Single-residue edits to a minibinder against a DUF4087 domain-containing protein

The surface covered by the binder was a patch of strands and surrounding loops on a DUF4087 domain-containing protein from Alphaproteobacteria. The strands presented nonpolar side chains beside a glutamate, while the loops offered prolines, small polar residues and backbone hydrogen-bonding groups. All structures and binding effects described here were computed, and however plausible, they remain unmeasured predictions.

The target sequence, possibly one domain of the protein, was: MRRIALAVLFAAQACAGAALAETRCGWVVNPTPGNWWLTDSKGEWIMMTQGVDRDPGMDRIPDTAGRNWVETNSGGHGYGCGCMGGAYDAKTKMVTKIASFAWKPLSACRKDKGLKAPE

The starting minibinder, of 77 residues, was: QKFTIMDFKDLFERYKKGELTDDEMEAEKVKQKELIQKAPLVERIKQYKEAAKAVQKVLSDPKATPEQKSVASKFWQ

A model of the two together, with the target as the first chain:
């Protein structure tokens, strides 16, 4: 007595890993023109650098933190505290998309023992 | 191919230490930027980010002298 084998076709769908939007909060650093990164408890996440034709959506970052900005260089360059929602690539440490952004009081980052202030 | 004498951050560190004149630093910046532009995207980003971070450390250091801050600002011009 022979059983009929049902060939179940498993389409192993390689789900292209949709980078889930996640929010990271920390020091947002812009020390020189065109160079931006966010420093959180996991490290430094590169938003933009000069010399590269890439923009993760920097227009979502409001012009100023106002009183919540430490100016370290001419032209308004320095750092502030922010929360940024978007796509973060752990392999390259790059921010690939900015979906949302909010500046926070400097004290929010200074109180966080998991954060190193920019030097 | 690793033909470069130094990376972009190392150039800043040498200039900061007074090992290069301004003219030598500018000539080397041009060479290093040309080499960086031949590298893959992720490597180009790393080169510029590491140098910007080194410059930022000087600019934000309360113990840095006005001369040291001038060096860092001049490098990034």
């Amino acid at each position: 007595m022979r059983r009929i084998a049902l060939a179940v076709l498993f389409a192993a769908q390689a789900c292209a890993g949709a980078a889930l939007a996640e929010t990271r909060c920390g020091w947002v650093v812009n020390p020189t023109p065109g160079n931006w990164w966010l420093t959180d408890s996991k490290g430094e996440w590169i938003m933009m650098t000069q010399g590269v034709d890439r923009d993760p959506g920097m227009d979502r970052i409001p012009d100023t933190a106002g009183r919540n900005w430490v100016e370290t260089n001419s032209g308004g360059h320095g750092y502030g505290c922010g929360c940024m929602g978007g796509a973060y690539d752990a392999k390259t440490k790059m921010v690939t998309k900015i979906a949302s952004f909010a500046w926070k009081p400097l004290s929010a980052c200074r109180k966080d023992k998991g954060l190193k202030a920019p030097e | 191919q690793k033909f470069t004498i130094m990376d972009f951050k190392d150039l800043f560190e040498r200039y900061k230490k007074g090992e290069l004149t301004d003219d030598e630093m500018e000539a080397e910046k041009v060479k290093q930027k040309e080499l960086i532009q031949k590298a893959p995207l992720v490597e180009r980003i790393k080169q510029y980010k590491e140098a910007a971070k080194a410059v930022q450390k000087v600019l934000s250091d309360p113990k840095a002298t006005p001369e040291q801050k001038s060096v860092a600002s001049k490098f990034w011009q």

The starting design engaged mainly through helix 3. Binder I45 lay against target I46, V52 and M94, while binder K49 and K53 rested on target W37 and formed salt bridges with E44. From helix 4, binder W76 reached target T32 and Q50. Each candidate carried one binder edit and was compared with the incumbent, the best design up to that point.

When L59T was introduced in helix 3, the predicted complex was much tighter. Leucine had rested against target N73. Threonine kept that contact and added a hydrogen bond to the backbone of target T72, suggesting that a small hydroxyl-bearing residue suited this polar loop. Elsewhere, binder V55 gained contact with target T32, and binder W76 traded its packing for a backbone hydrogen bond to target Q50. This candidate became the incumbent.

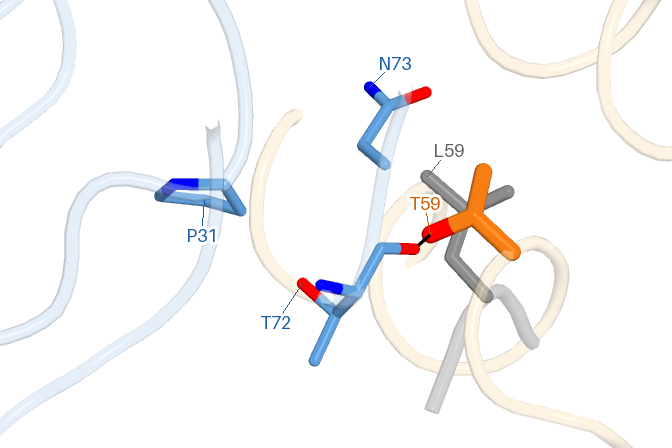
L59T is shown with the old side chain in gray, the new one in orange, and target P31, T72 and N73 in blue. Throughout, dashed lines are the polar contacts of just the one model drawn; only those that persist from model to model count as bonds in the text.

With Q56N, also in helix 3, predicted binding went up. Glutamine had touched target P31 and P118. Asparagine, shorter by a methylene, left P118 but stayed against P31, forming hydrogen bonds to its backbone and to target T72. The shorter reach probably positioned the amide better between the two loops. An unfavorable approach of binder E50 to target E44 also disappeared. The edit was carried forward alongside L59T.

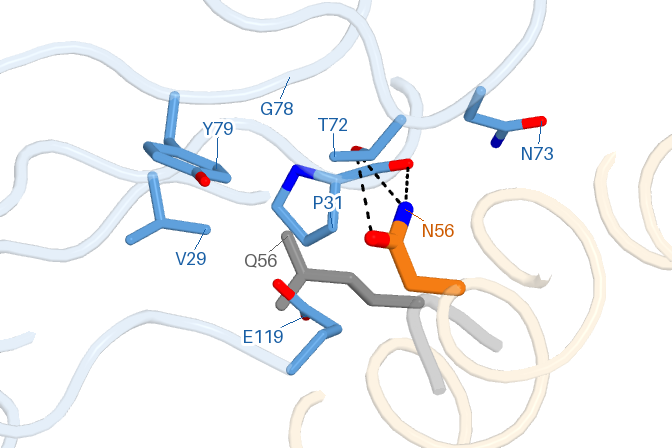
Q56N is shown among target residues including P31, T72, N73 and E119.

What Q32F did, in helix 2, was greatly reduce predicted binding. Neither glutamine nor phenylalanine made a steady contact with the target, so direct contacts did not explain the result. Among the shifts elsewhere, binder W76 lost a hydrogen bond to the backbone of target P33. The incumbent was retained.

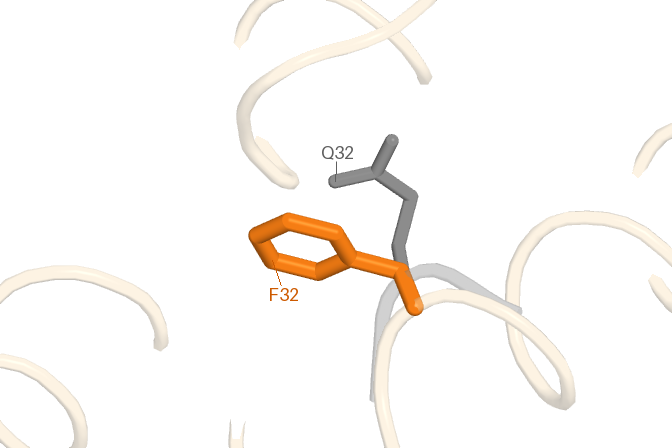
Q32F is shown with no target residue close enough to draw.

When K46H was introduced in helix 3, the modelled complex was weaker. Lysine had lacked a steady partner, whereas histidine lay against target I46 and hydrogen-bonded to the backbone of T92. However, binder L41 lost contact with target T92 and M94, and binder R44 lost its hydrogen bond to target G51. The new contacts may have come at the expense of more useful ones, and the edit was dropped.

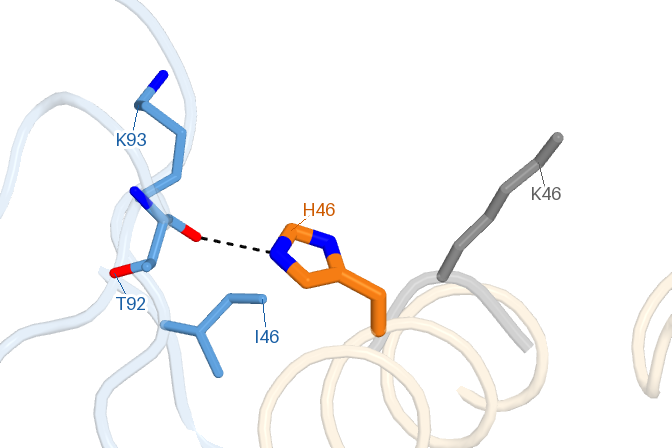
K46H is shown beside target I46, T92 and K93.

With L41E, near the start of helix 3, predicted binding went down. Leucine had nestled against target V52, T92 and M94. Glutamate kept only V52 and formed a salt bridge with target R54. That charge pair apparently did not repay the loss of nonpolar packing, so leucine stayed.

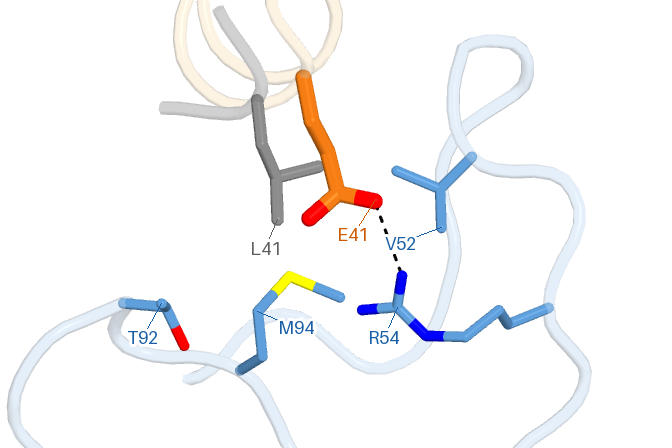
L41E is shown with target V52, R54, T92 and M94.

The effect of V55I, in helix 3, was to reduce computed binding. Both side chains touched target T32, so the extra carbon found no new partner. Meanwhile, binder W76 lost its packing against target T32, and binder S73 its hydrogen bond to target N73. The larger residue may have crowded helix 4, and it was not kept.

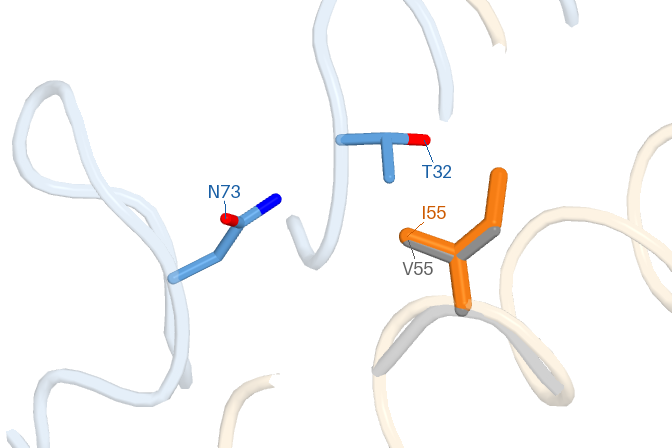
V55I is shown next to target T32 and N73.

When N56D was introduced, the complex was predicted to be much weaker. Asparagine had hydrogen-bonded to target T72 and the backbone of P31, but this candidate could not be placed reliably on the target, leaving its contacts unknown. Aspartate is similar in size but negatively charged, and it cannot donate a hydrogen bond to a backbone carbonyl. Together with the glutamine result, this suggested a need for a short, neutral amide. The incumbent stood.

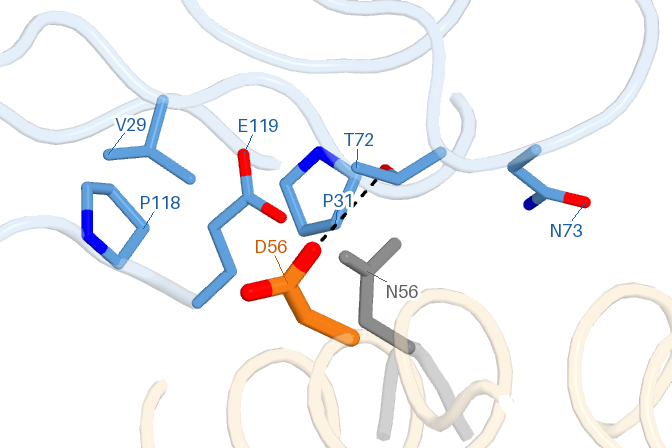
N56D is shown with target residues including P31, T72, P118 and E119.

With W76N, in helix 4, predicted binding stayed about the same. Tryptophan had covered target T32, P33 and Q50, hydrogen-bonding to Q50 and the P33 backbone. Asparagine retained only the packing against T32 and P33. The large ring and its hydrogen bonds thus seemed to contribute less than their appearance implied. With no clear gain, the incumbent kept tryptophan.

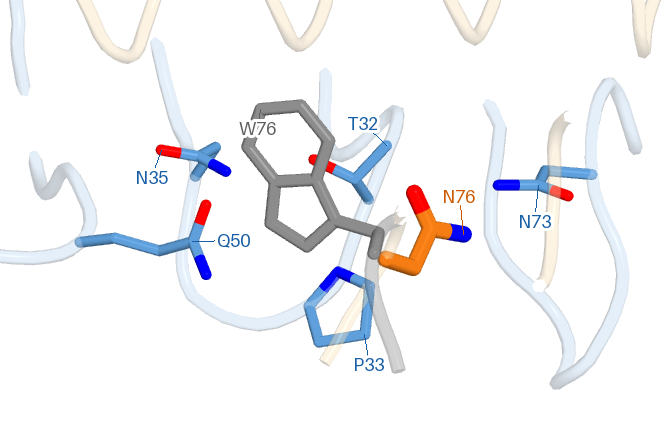
W76N is shown with target residues including T32, P33 and Q50.

What K53F did, in helix 3, was sharply reduce modelled binding. Phenylalanine preserved the contact that lysine had made with target W37 but could not form its salt bridge to target E44. No other contact changed, which pointed to the lost charge pair as the likely cause. The edit was discarded.

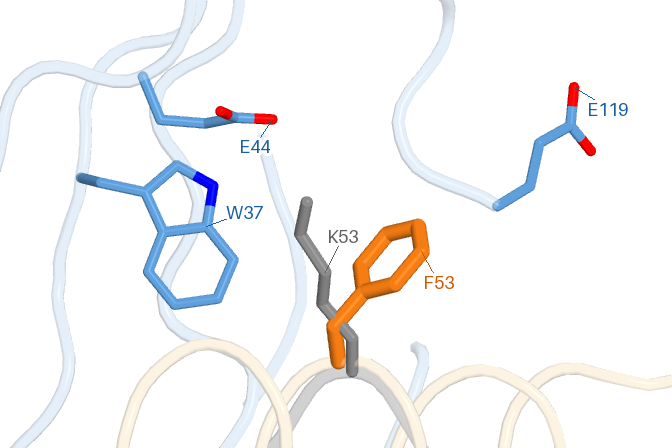
K53F is shown near target W37, E44 and E119.

When R44K was introduced in helix 3, the predicted complex was far weaker. Arginine had lain against target G51 and hydrogen-bonded to its backbone, whereas lysine touched only target V52. Because the positive charge was preserved, the reach and hydrogen-bonding geometry of the guanidinium group probably mattered more than charge alone. Arginine was retained.

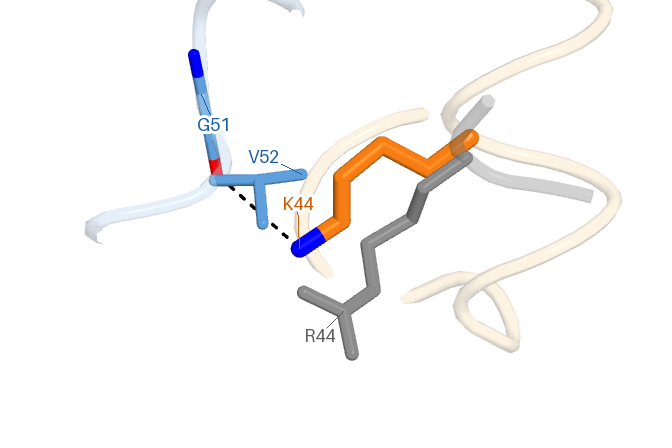
R44K is shown beside target G51 and V52.

With I45H, in helix 3, computed binding fell steeply. Isoleucine had sat on the nonpolar strand residues I46 and M94 of the target. Histidine kept I46, left M94, touched target W37 and hydrogen-bonded to E44, while binder R44 lost its bond to target G51. A polar ring seemed a poor match for this hydrophobic patch, and the incumbent was unchanged.

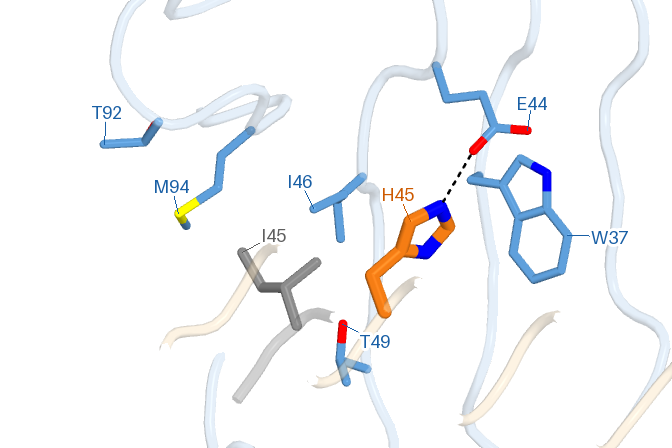
I45H is shown among target residues including W37, E44, I46 and M94.

The effect of T4D, in a loop near the binder's N terminus, was a large reduction in predicted binding. Neither residue had a steady partner on the target. Binder S60 and W76 lost hydrogen bonds to the target backbone, but the contacts did not reveal how the edit could have caused this. Threonine stayed.

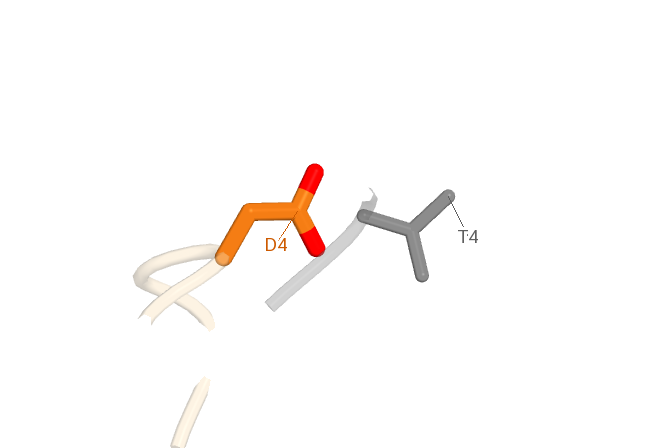
T4D is shown with the old binder laid onto the new pose and no target residue near enough to draw.

When K57N was introduced in helix 3, the modelled complex was much weaker. Both residues only grazed target E119, so local contacts offered little explanation. Lysine may have supplied a longer-range attraction to that glutamate. Elsewhere, binder L41 parted from target T92 and M94, and binder S60 lost its backbone bond with target T72. The edit was not adopted.

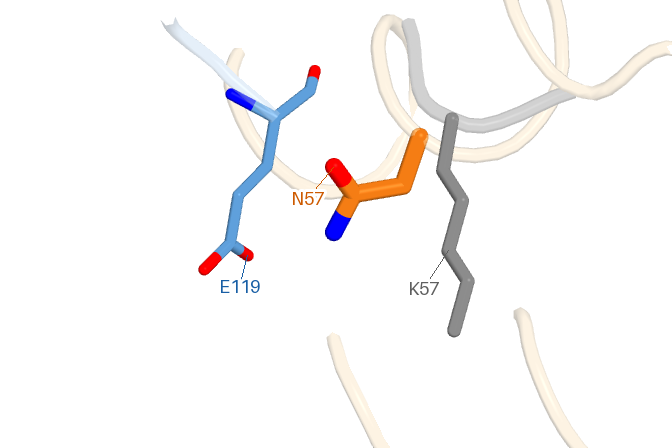
K57N is shown with target E119.

With K49M, in helix 3, expected binding went down. Lysine had rested on target W37 and E44 and formed a salt bridge with the latter. Methionine touched both and also reached target I46, but carried no charge. As at binder position 53, nonpolar contact appeared unable to replace the pairing with target E44, and lysine was kept.

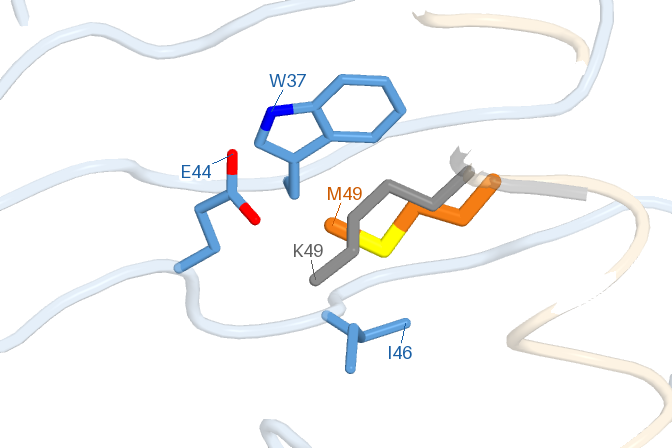
K49M is shown against target W37, E44 and I46.

What T59V did was greatly reduce predicted binding. Valine, which has a methyl in place of the threonine hydroxyl, touched target T72 but lost the hydrogen bond to its backbone and the contact with N73. Since both leucine and the similarly shaped valine fared far worse than threonine, the hydroxyl was the likely source of its advantage. The incumbent stood.

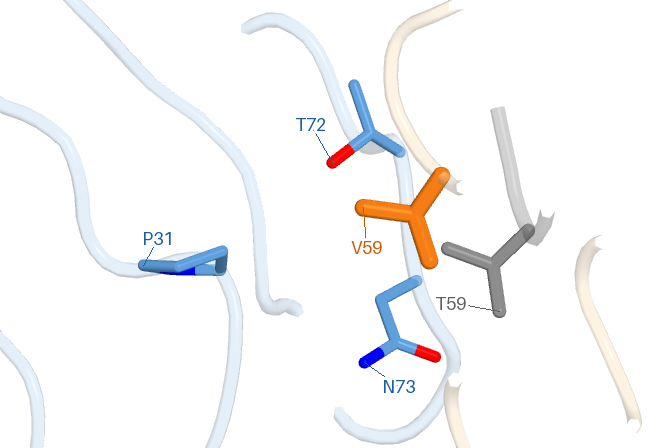
T59V is shown with target P31, T72 and N73.

When R44L was introduced, the computed complex was far weaker. Like lysine, leucine touched target V52 and gave up both the packing and the backbone hydrogen bond at G51. Binder Y48 also lost contact with that glycine. The similar results for charged and nonpolar replacements supported a specific role for arginine, which was retained.

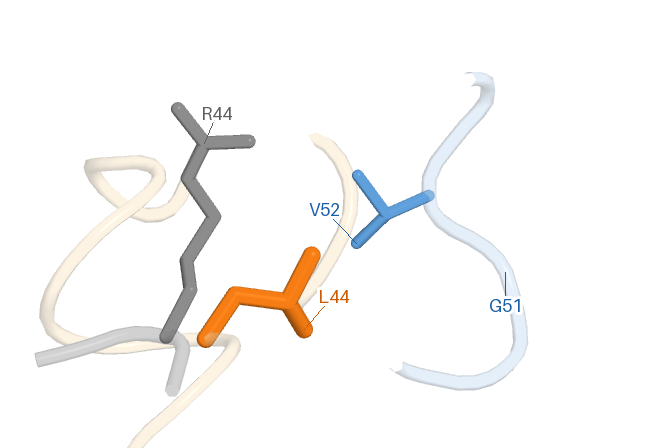
R44L is shown next to target G51 and V52.

With Q37T, in helix 2, predicted binding dropped sharply. Glutamine had only brushed target Q50 and G51, and threonine made no steady contact. So small a change did not readily explain the loss. Glutamine had hydrogen-bonded to the target G51 backbone in the starting design, so its reach may have mattered, and a beta-branched residue may also have unsettled the helix. The edit was dropped.

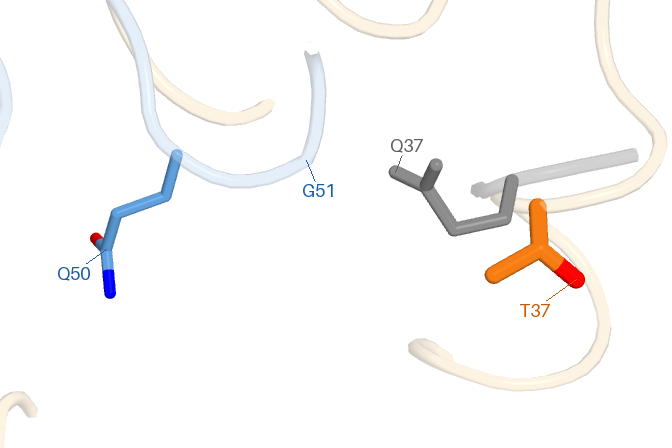
Q37T is shown near target Q50 and G51.

The best design overall carried L59T and Q56N. It was predicted to bind far better than the starting design, with a confidently modelled interface.

Its sequence was: QKFTIMDFKDLFERYKKGELTDDEMEAEKVKQKELIQKAPLVERIKQYKEAAKAVNKVTSDPKATPEQKSVASKFWQ

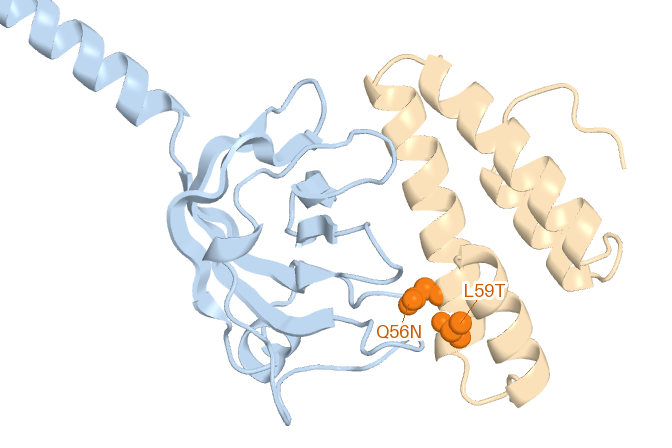
The whole final complex is shown with the target in pale blue, the binder in pale orange, and the side chains changed by L59T and Q56N as orange spheres.

Taken together, the predictions favored a binder whose helix 3 matched each part of the target surface in turn. Nonpolar binder residues L41 and I45 suited the patch around target M94, and binder R44 suited the backbone of target G51. Lysines at binder positions 49 and 53 covered target W37 while pairing with E44. Against the target's P31 and T72 loops, short, neutral hydrogen-bond donors were preferred, namely asparagine at binder position 56 and threonine at 59, with a compact valine at 55. Binder position 76 tolerated asparagine in place of tryptophan.

The predictions disfavored polar residues on the hydrophobic patch, loss of either salt bridge, lysine or leucine at binder position 44, negative charge at 56 and removal of the hydroxyl at 59. They also favored keeping binder T4, Q32, Q37, K46 and K57, where the edits tried lowered predicted binding even though the original residues made little or no direct contact with the target.